The target was the melibiose operon regulatory protein of Terrisporobacter petrolearius, possibly a single domain of it.

Target sequence: MVEIFKDEYGVTLSEYVGNLRLEEAKRLLSDTNDEIIDIAYSIGFGGLSSFYRFFKNSTGLSPAAYRKEHRE

Starting nanobody, numbered sequentially along the chain: QVQLQESGGGLVQPGGSLRLSCAASGRTISRDNVSWFRQAPGKEREFVAVAWGGVGLTFYADSVQGRFTVSRDDAKNTVYLQMNSLKPEDTAVYYCAIIGFGGGIGSRSYWGQGTQVTVSA

Predicted starting complex, target first:
Amino acid sequence: MVEIFKDEYGVTLSEYVGNLRLEEAKRLLSDTNDEIIDIAYSIGFGGLSSFYRFFKNSTGLSPAAYRKEHRE
Amino acid sequence: QVQLQESGGGLVQPGGSLRLSCAASGRTISRDNVSWFRQAPGKEREFVAVAWGGVGLTFYADSVQGRFTVSRDDAKNTVYLQMNSLKPEDTAVYYCAIIGFGGGIGSRSYWGQGTQVTVSA
């Protein structure tokens, strides 16, 4: 299954899942007032620490900073 | 208008099983990530599981991993939570939810009314 997925999509399943999580996180942070912990859980993270690390490594900003910068 | 309705709760002995349903109306939810949360009296809401729309990904809280399975039946616009090997600490009101539904600024989350699960001898 993993090999078929990589052949079809050009990335590993892990990379594909990470990209989906990142895009959904950005949407929820910019578009909602939901608590960041609920956002983290809804996209499959086990808690704030792992979500903050993932998000900052991916975007250069903490989830809170991203939300502040991308809202009016 | 989107509504989520949980059902399938009840009283069960430790070690038993229940299957909860989250039926949606007012919108096709096949592309939505549908989450299960639970809340026991006097405690904060706790994440249980999420079923992602479209790609079939599922994620679970550590406390339920290996015992609970979330699944989707998109033809019925319904998400299920199969709960096996139930323990007294699983006693709670269980809610399904779609976090951040609708897109755009001011998107809101939709929560069902909840279904009670009681695990006691």
């Amino acid at each position: 299954m993993v090999e078929i997925f990589k052949d079809e999509y050009g990335v590993t399943l892990s990379e594909y899942v990470g990209n989906l999580r990142l895009e959904e996180a950005k949407r929820l942070l910019s578009d909602t007032n939901d608590e960041i912990i609920d956002i983290a859980y809804s996209i499959g993270f086990g808690g704030l620490s792992s979500f903050y690390r993932f998000f900052k490594n991916s975007t250069g900003l903490s989830p809170a900073a991203y939300r502040k910068e991308h809202r009016e | 208008q989107v509504q989520l309705q949980e059902s399938g709760g009840g009283l069960v002995q430790p070690g038993g099983s229940l299957r909860l349903s989250c039926a949606a109306s007012g919108r096709t939810i096949s592309r939505d990530n549908v989450s299960w949360f639970r809340q026991a009296p006097g405690k904060e809401r706790e994440f249980v599981a999420v079923a992602w729309g479209g790609v079939g990904l599922t994620f679970y809280a550590d406390s339920v991993q290996g015992r609970f399975t979330v699944s989707r039946d998109d033809a019925k616009n319904t998400v299920y939570l199969q709960m096996n090997s139930l323990k007294p600490e699983d006693t709670a009101v269980y809610y399904c939810a779609i976090i951040g539904f609708g897109g755009g600024i001011g998107s809101r989350s939709y929560w069902g009314q909840g279904t009670q699960v009681t695990v006691s001898a």

All structures and effects described here were computed at the binding interface, and none was measured.

The first mutant carried aspartate in place of Gly104 and leucine in place of Ile105, both in the binder's CDR3. Both original residues grazed target Asp31, and Ile105 also grazed Ser30. The binder bearing these swaps was predicted to stick far worse than the parent sequence. It found no reliable pose. A carboxylate near target Asp31 may have been repelled, although neither swap was tested alone.

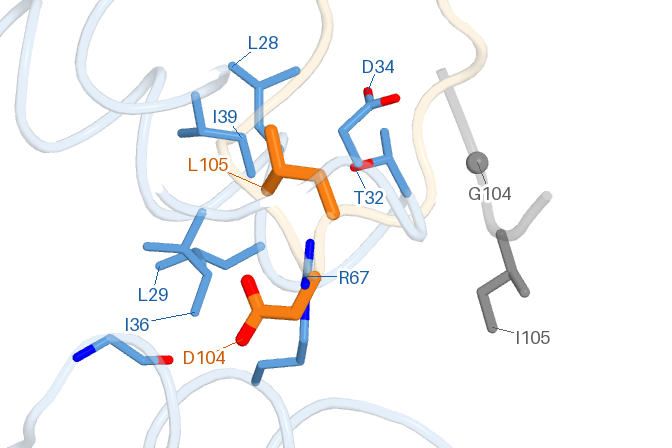
Aspartate 104 and leucine 105 near target Thr32 and Asp34, with old side chains gray, new ones orange and target residues blue. Here and below, any dashes link polar atoms that lie close in one sampled model; the text counts only contacts that most of the models share.

Next came serine in place of Asn33 in CDR1, which lightly touched target Glu24 and Ser42, and phenylalanine in place of Leu57 in CDR2, which rested on target Val17. Against the parent sequence, the pair was predicted to leave a much poorer binder. No dependable complex emerged. The ring may have fitted Val17 less well than leucine, or serine may have been too short to reach the target.

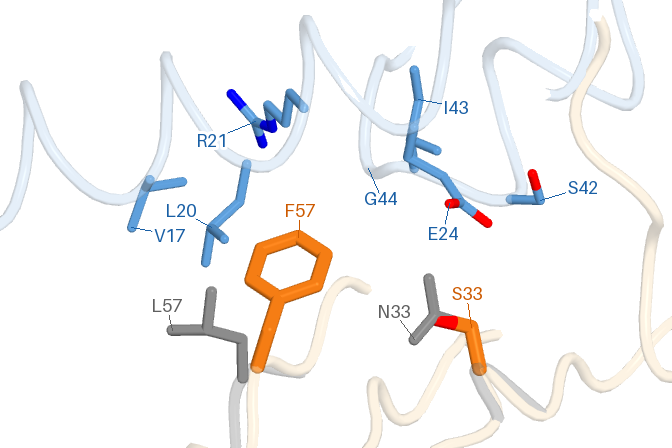
Serine 33 and phenylalanine 57 with target Val17, Glu24 and Ser42.

Another mutant had histidine in place of Ser35, alanine in place of Leu57 and methionine in place of Ser107. These binder residues had, respectively, brushed target Ser42, packed against Val17, and skimmed Asp31 and Thr32. Given these swaps, predicted binding dropped steeply, and the pose became uncertain. Alanine offered less nonpolar surface to Val17, while either enlarged side chain could have crowded the interface.

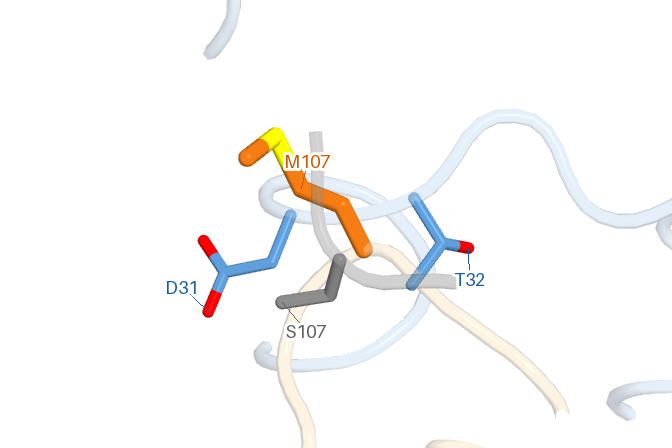
Methionine 107 beside target Asp31 and Thr32.

Serine was then put in place of both Val55, which packed from CDR2 against target Leu20, and Gly104, at the fringe of target Asp31. Following these swaps, computed binding was greatly reduced. The binder could not be placed with confidence. A hydroxyl is a poor partner for leucine, and losing glycine may also have restricted the CDR3 backbone.

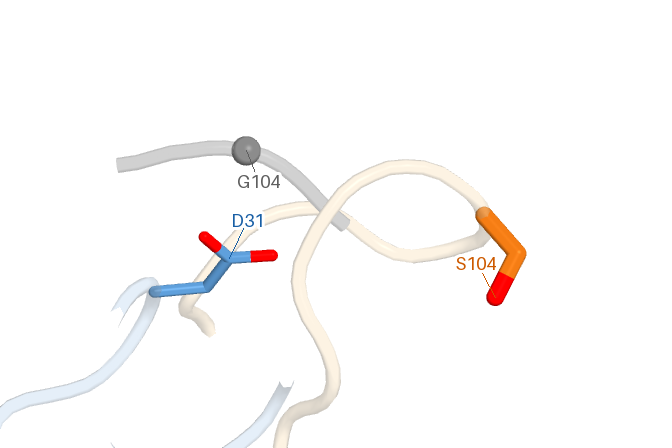
Serine 104 beside target Asp31.

The next mutant bore tyrosine in place of both Trp52 and Gly100. The CDR2 tryptophan lay against target Leu20, Arg21, Glu24 and Ile43 and hydrogen-bonded to the Ser42 backbone, while the CDR3 glycine's backbone bonded to target Arg27 and Asp34. When these swaps were modeled, the complex was strongly destabilized and had no trustworthy pose. Tyrosine probably covered less of the patch than tryptophan, and may have been too bulky at position 100.

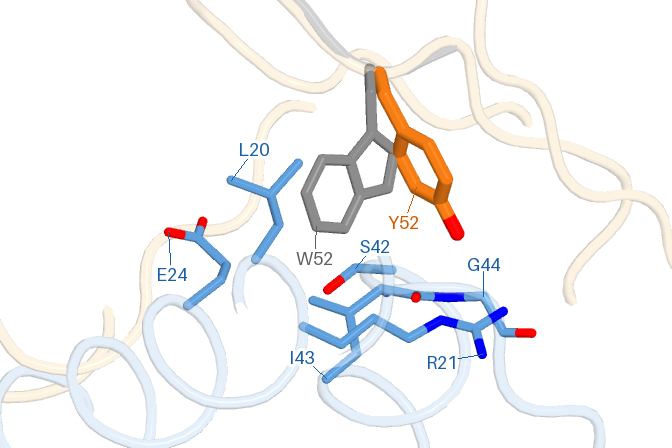
Tyrosine 52 among target Leu20, Arg21, Glu24 and Ile43.

Lysine in place of Gly100, the backbone partner of target Arg27 and Asp34, was paired with alanine in place of Gly103, which only grazed target Asp31. The combination was likely a major setback for predicted binding. No convincing pose was found. Although lysine complements aspartate in charge, its long side chain may not have fitted where the loop ran so close to the target.

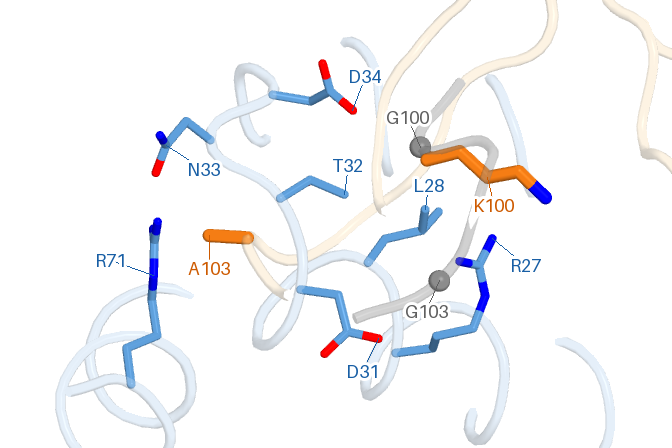
Lysine 100 and alanine 103 near target Arg27, Asp31 and Asp34.

A triple mutant had glycine in place of Ser35, histidine in place of Gly104 and glutamate in place of Gly106. Ser35 had brushed target Ser42, Gly104 had brushed Asp31, and Gly106 had shared a backbone-to-backbone hydrogen bond with Asp31. This binder was expected to hold the target far more weakly than the parent sequence. Its placement was unresolved. Glutamate brought negative charge toward an acidic stretch, and replacing the CDR3 glycines may have altered the loop's shape.

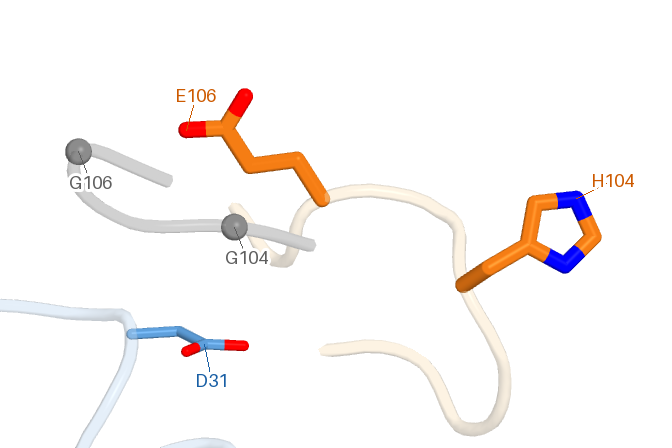
Histidine 104 and glutamate 106 beside target Asp31.

Threonine in place of Gly103 was combined with tyrosine in place of Ser107. Both original residues lay at the edge of target Asp31, and Ser107 also skimmed Thr32. Relative to the parent sequence, the swaps were predicted to give a far weaker binder, without a credible pose. Added bulk was a possible cause, but such faint original contacts did not explain the loss.

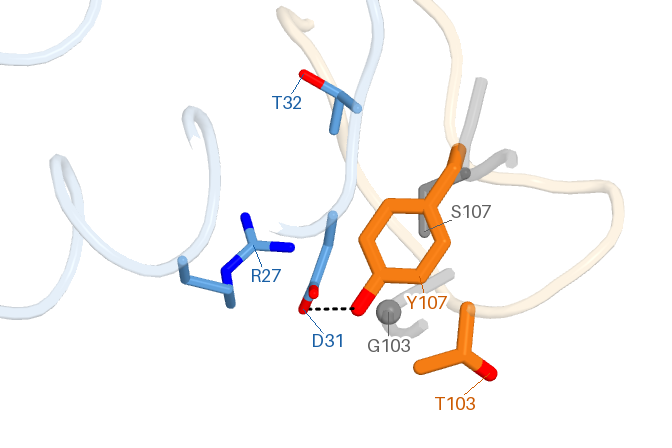
Threonine 103 and tyrosine 107 near target Arg27, Asp31 and Thr32.

Tyrosine in place of Phe59 was tried together with serine in place of Gly104. The CDR2 phenylalanine packed against target Val17, Arg21, Ile43 and Gly44, whereas the glycine hardly reached Asp31. With these swaps, modeled binding fell sharply and no pose was well supported. The added ring hydroxyl may have been hard to accommodate. However, every mutant that replaced Gly104 had fared badly, so the blame could not be assigned.

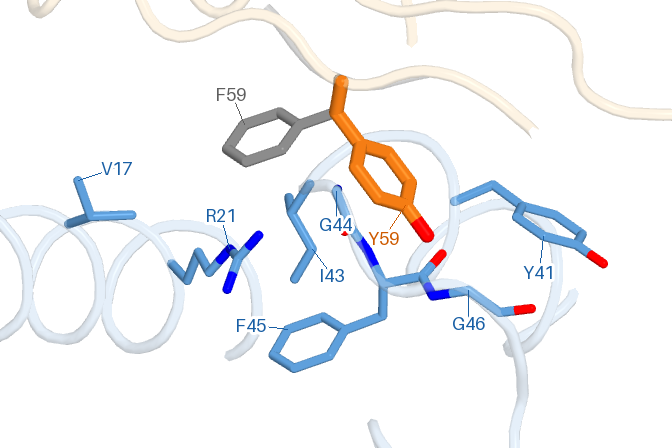
Tyrosine 59 with target Val17, Arg21, Ile43 and Gly44.

A further mutant carried aspartate in place of Trp52, glutamine in place of Phe59 and histidine in place of Ile105. The aromatic residues had together covered target Val17, Leu20, Arg21, Glu24, Ile43 and Gly44, while Ile105 grazed Ser30 and Asp31. After these swaps, predicted binding was severely reduced, and the binder had no settled position. Smaller polar side chains probably could not replace the rings' packing, and aspartate may have repelled target Glu24.

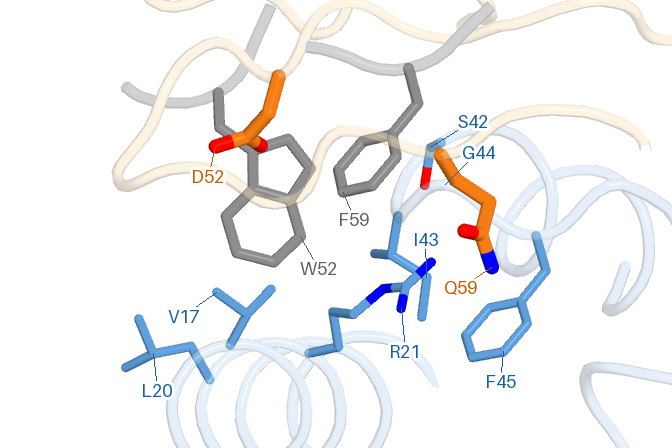
Aspartate 52 and glutamine 59 facing target Val17, Leu20, Arg21 and Ile43.

Asparagine in place of Gly103, which grazed target Asp31, was accompanied by arginine in place of Ser109, which hydrogen-bonded from CDR3 to target Asp34. When the pair was modeled, the complex was stabilized, and this mutant became the parent sequence. Arg109 formed salt bridges with target Glu35 and Asp38, while Asn103 made no persistent contact. The pose shifted: binder Asn33 gained a hydrogen bond to the target's Ser42 backbone, and framework Phe47 packed against target Gly46. The binder's Arg45 lost its salt bridge to Asp38, Ile99 its packing on Ser42, and Gly100 its backbone bond to Asp34. A long cation reaching the acidic pair plausibly outweighed these losses, though its effect was not isolated.

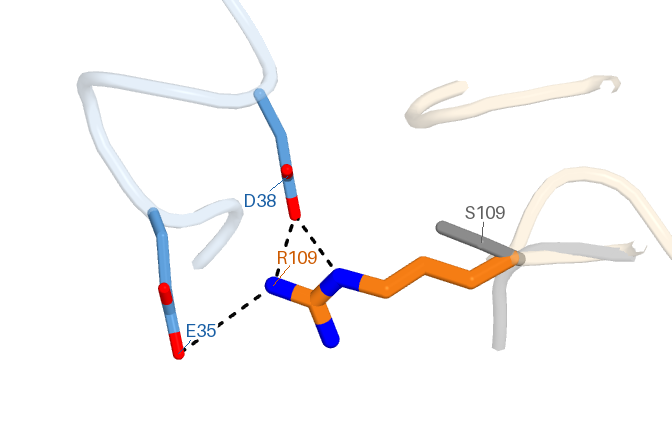
Arginine 109 with target Glu35 and Asp38, the earlier binder overlaid on the new pose.

The following mutant had lysine in place of Gly100, isoleucine in place of Phe101 and lysine in place of Arg109. Gly100 and Phe101 only brushed target Asp34, whereas Arg109 bridged Glu35 and Asp38. Together the swaps were likely a large step backward in computed binding. Lys100 found no lasting partner, and Lys109 paired only with Asp38. Ile101 packed against target Leu28, Asp34 and Ser42, binder Trp52 gained a bond to the Ser42 backbone, and Ile99 packed on target Tyr41. These gains left the size of the drop unexplained, although Lys100 had now appeared in two unfavorable mutants.

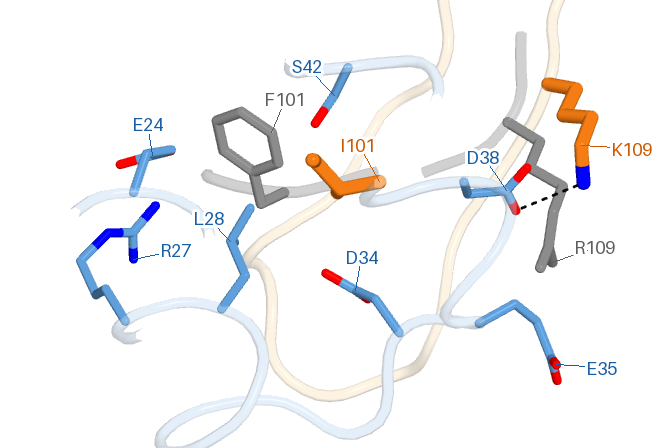
Isoleucine 101 and lysine 109 with target Leu28, Asp34, Glu35, Asp38 and Ser42.

Leucine in place of Ile99, which packed from CDR3 against target Asp38, was then paired with lysine in place of Arg109, the partner of Glu35 and Asp38. The resulting binder was predicted to stick better than the parent sequence and replaced it. Leu99 reached target Tyr41 as well as Asp38. Lys109 kept both salt bridges and also packed against Asp38, and binder Ser107 gained a hydrogen bond to target Asp34. Leucine's different branching may have suited the tyrosine ring, and lysine at 109 seemed unlikely to have caused the preceding drop by itself.

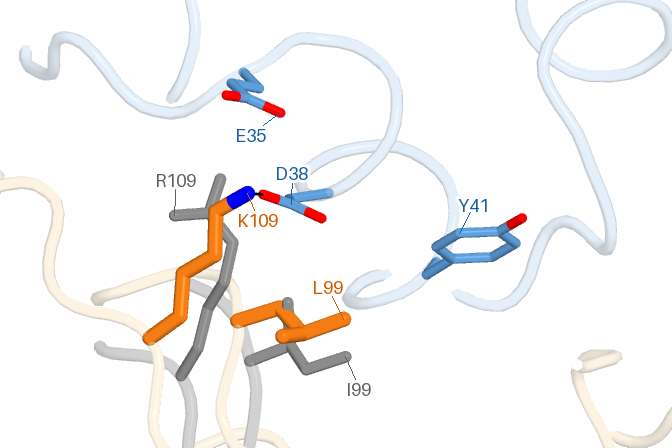
Leucine 99 and lysine 109 with target Glu35, Asp38 and Tyr41.

The next swaps were histidine in place of Ser35, tyrosine in place of Phe59 and arginine in place of Ser107. Ser35 skimmed target Tyr41 and Ser42, Phe59 rested on Val17, Arg21 and Gly44, and Ser107 nestled against Asp34, bonding to its side chain and backbone. Against the parent sequence, these were predicted to leave a far poorer binder with no reliable pose. Arginine may have been too large for serine's close fit, and the other two swaps had each appeared in an unfavorable mutant before.

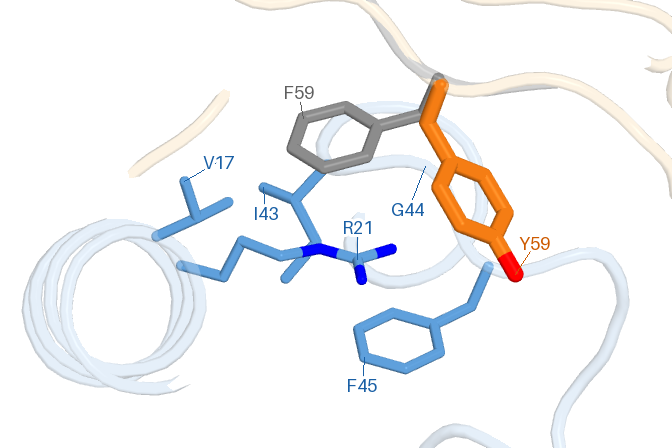
Tyrosine 59 beside target Val17, Arg21 and Gly44.

Another mutant bore serine in place of Gly100, isoleucine in place of Phe101 and asparagine in place of Ile105. Gly100 grazed target Asp34, the Phe101 backbone hydrogen-bonded to it, and Ile105 had no consistent contact. Given these swaps, predicted binding rose, and all were carried into the parent sequence. Ser100 hydrogen-bonded to Asp34, Ile101 merely brushed it, and Asn105 stayed free of steady contacts. A small hydroxyl probably suited position 100 better than tyrosine or lysine had, although the gain belonged to the swaps jointly.

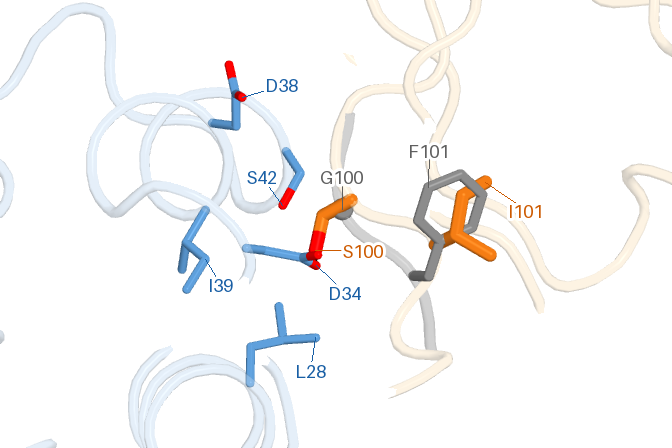
Serine 100 and isoleucine 101 near target Leu28, Asp34 and Ser42.

Tyrosine in place of Val50 was tested with asparagine in place of Leu99. The CDR2 valine lightly touched the target from Tyr41 to Gly44, and the leucine packed against Asp38 and Tyr41. Following these swaps, modeled binding was much reduced and the pose was lost. Asparagine probably weakened the nonpolar contact with Tyr41, and a ring at position 50 may have lacked room.

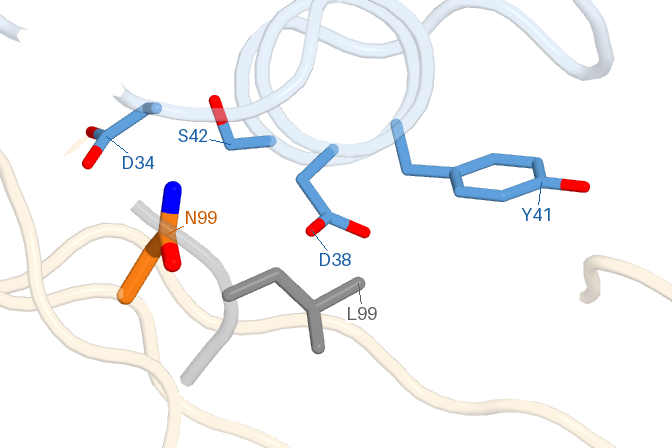
Asparagine 99 near target Asp38 and Tyr41.

Tryptophan in place of Val50, which skirted target Tyr41 to Gly44, was combined with threonine in place of Phe59, which covered Val17, Arg21 and Gly44. When these were modeled, the complex was greatly destabilized, with no dependable pose. Tryptophan may have crowded the target, while threonine was probably too small to replace the ring.

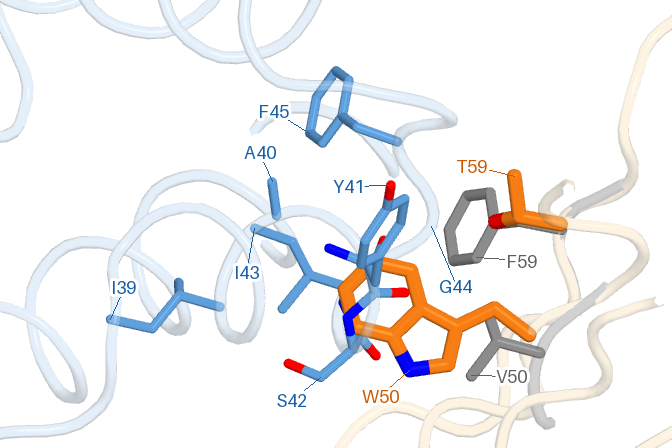
Tryptophan 50 and threonine 59 near target Tyr41, Ser42, Ile43 and Gly44.

The best design carried Leu99, Ser100, Ile101, Asn103, Asn105 and Lys109, all in CDR3. It had a confidently modeled interface and was predicted to bind far better than the starting nanobody.

Final sequence: QVQLQESGGGLVQPGGSLRLSCAASGRTISRDNVSWFRQAPGKEREFVAVAWGGVGLTFYADSVQGRFTVSRDDAKNTVYLQMNSLKPEDTAVYYCAILSIGNGNGSRKYWGQGTQVTVSA

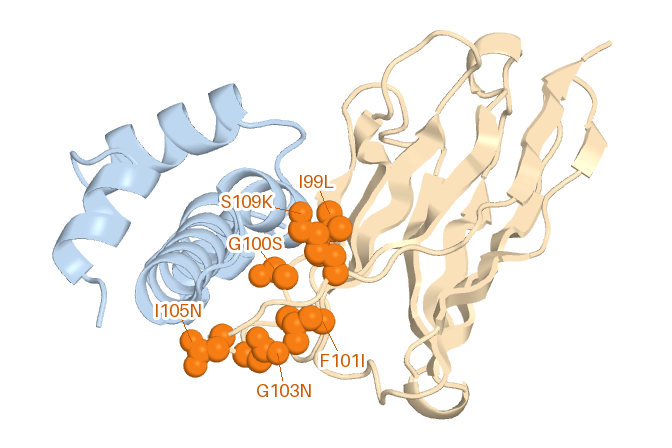
The final complex, with the target pale blue, the binder pale orange and side chains differing from the start as orange spheres.

Overall, the predictions favored nonpolar packing beside a polar match to the target's acidic stretch. Binder Trp52, Leu57 and Phe59 covered the patch formed by target Val17, Leu20, Arg21, Glu24, Ile43 and Gly44. Framework Phe37 and Phe47 joined Leu99 against target Tyr41, and binder Asn33 bonded to the Ser42 backbone. On the acidic side, the favored binder had lysine or arginine at 109 for target Glu35 and Asp38, and small hydroxyl side chains at 100 and 107 for Asp34. The predictions argued against replacing the CDR2 aromatics or Leu57, adding bulk at binder positions 35, 50, 100 or 107, and replacing Gly104 or Gly106, particularly with acidic residues. Because every mutant combined swaps, these preferences remained inferences about individual positions.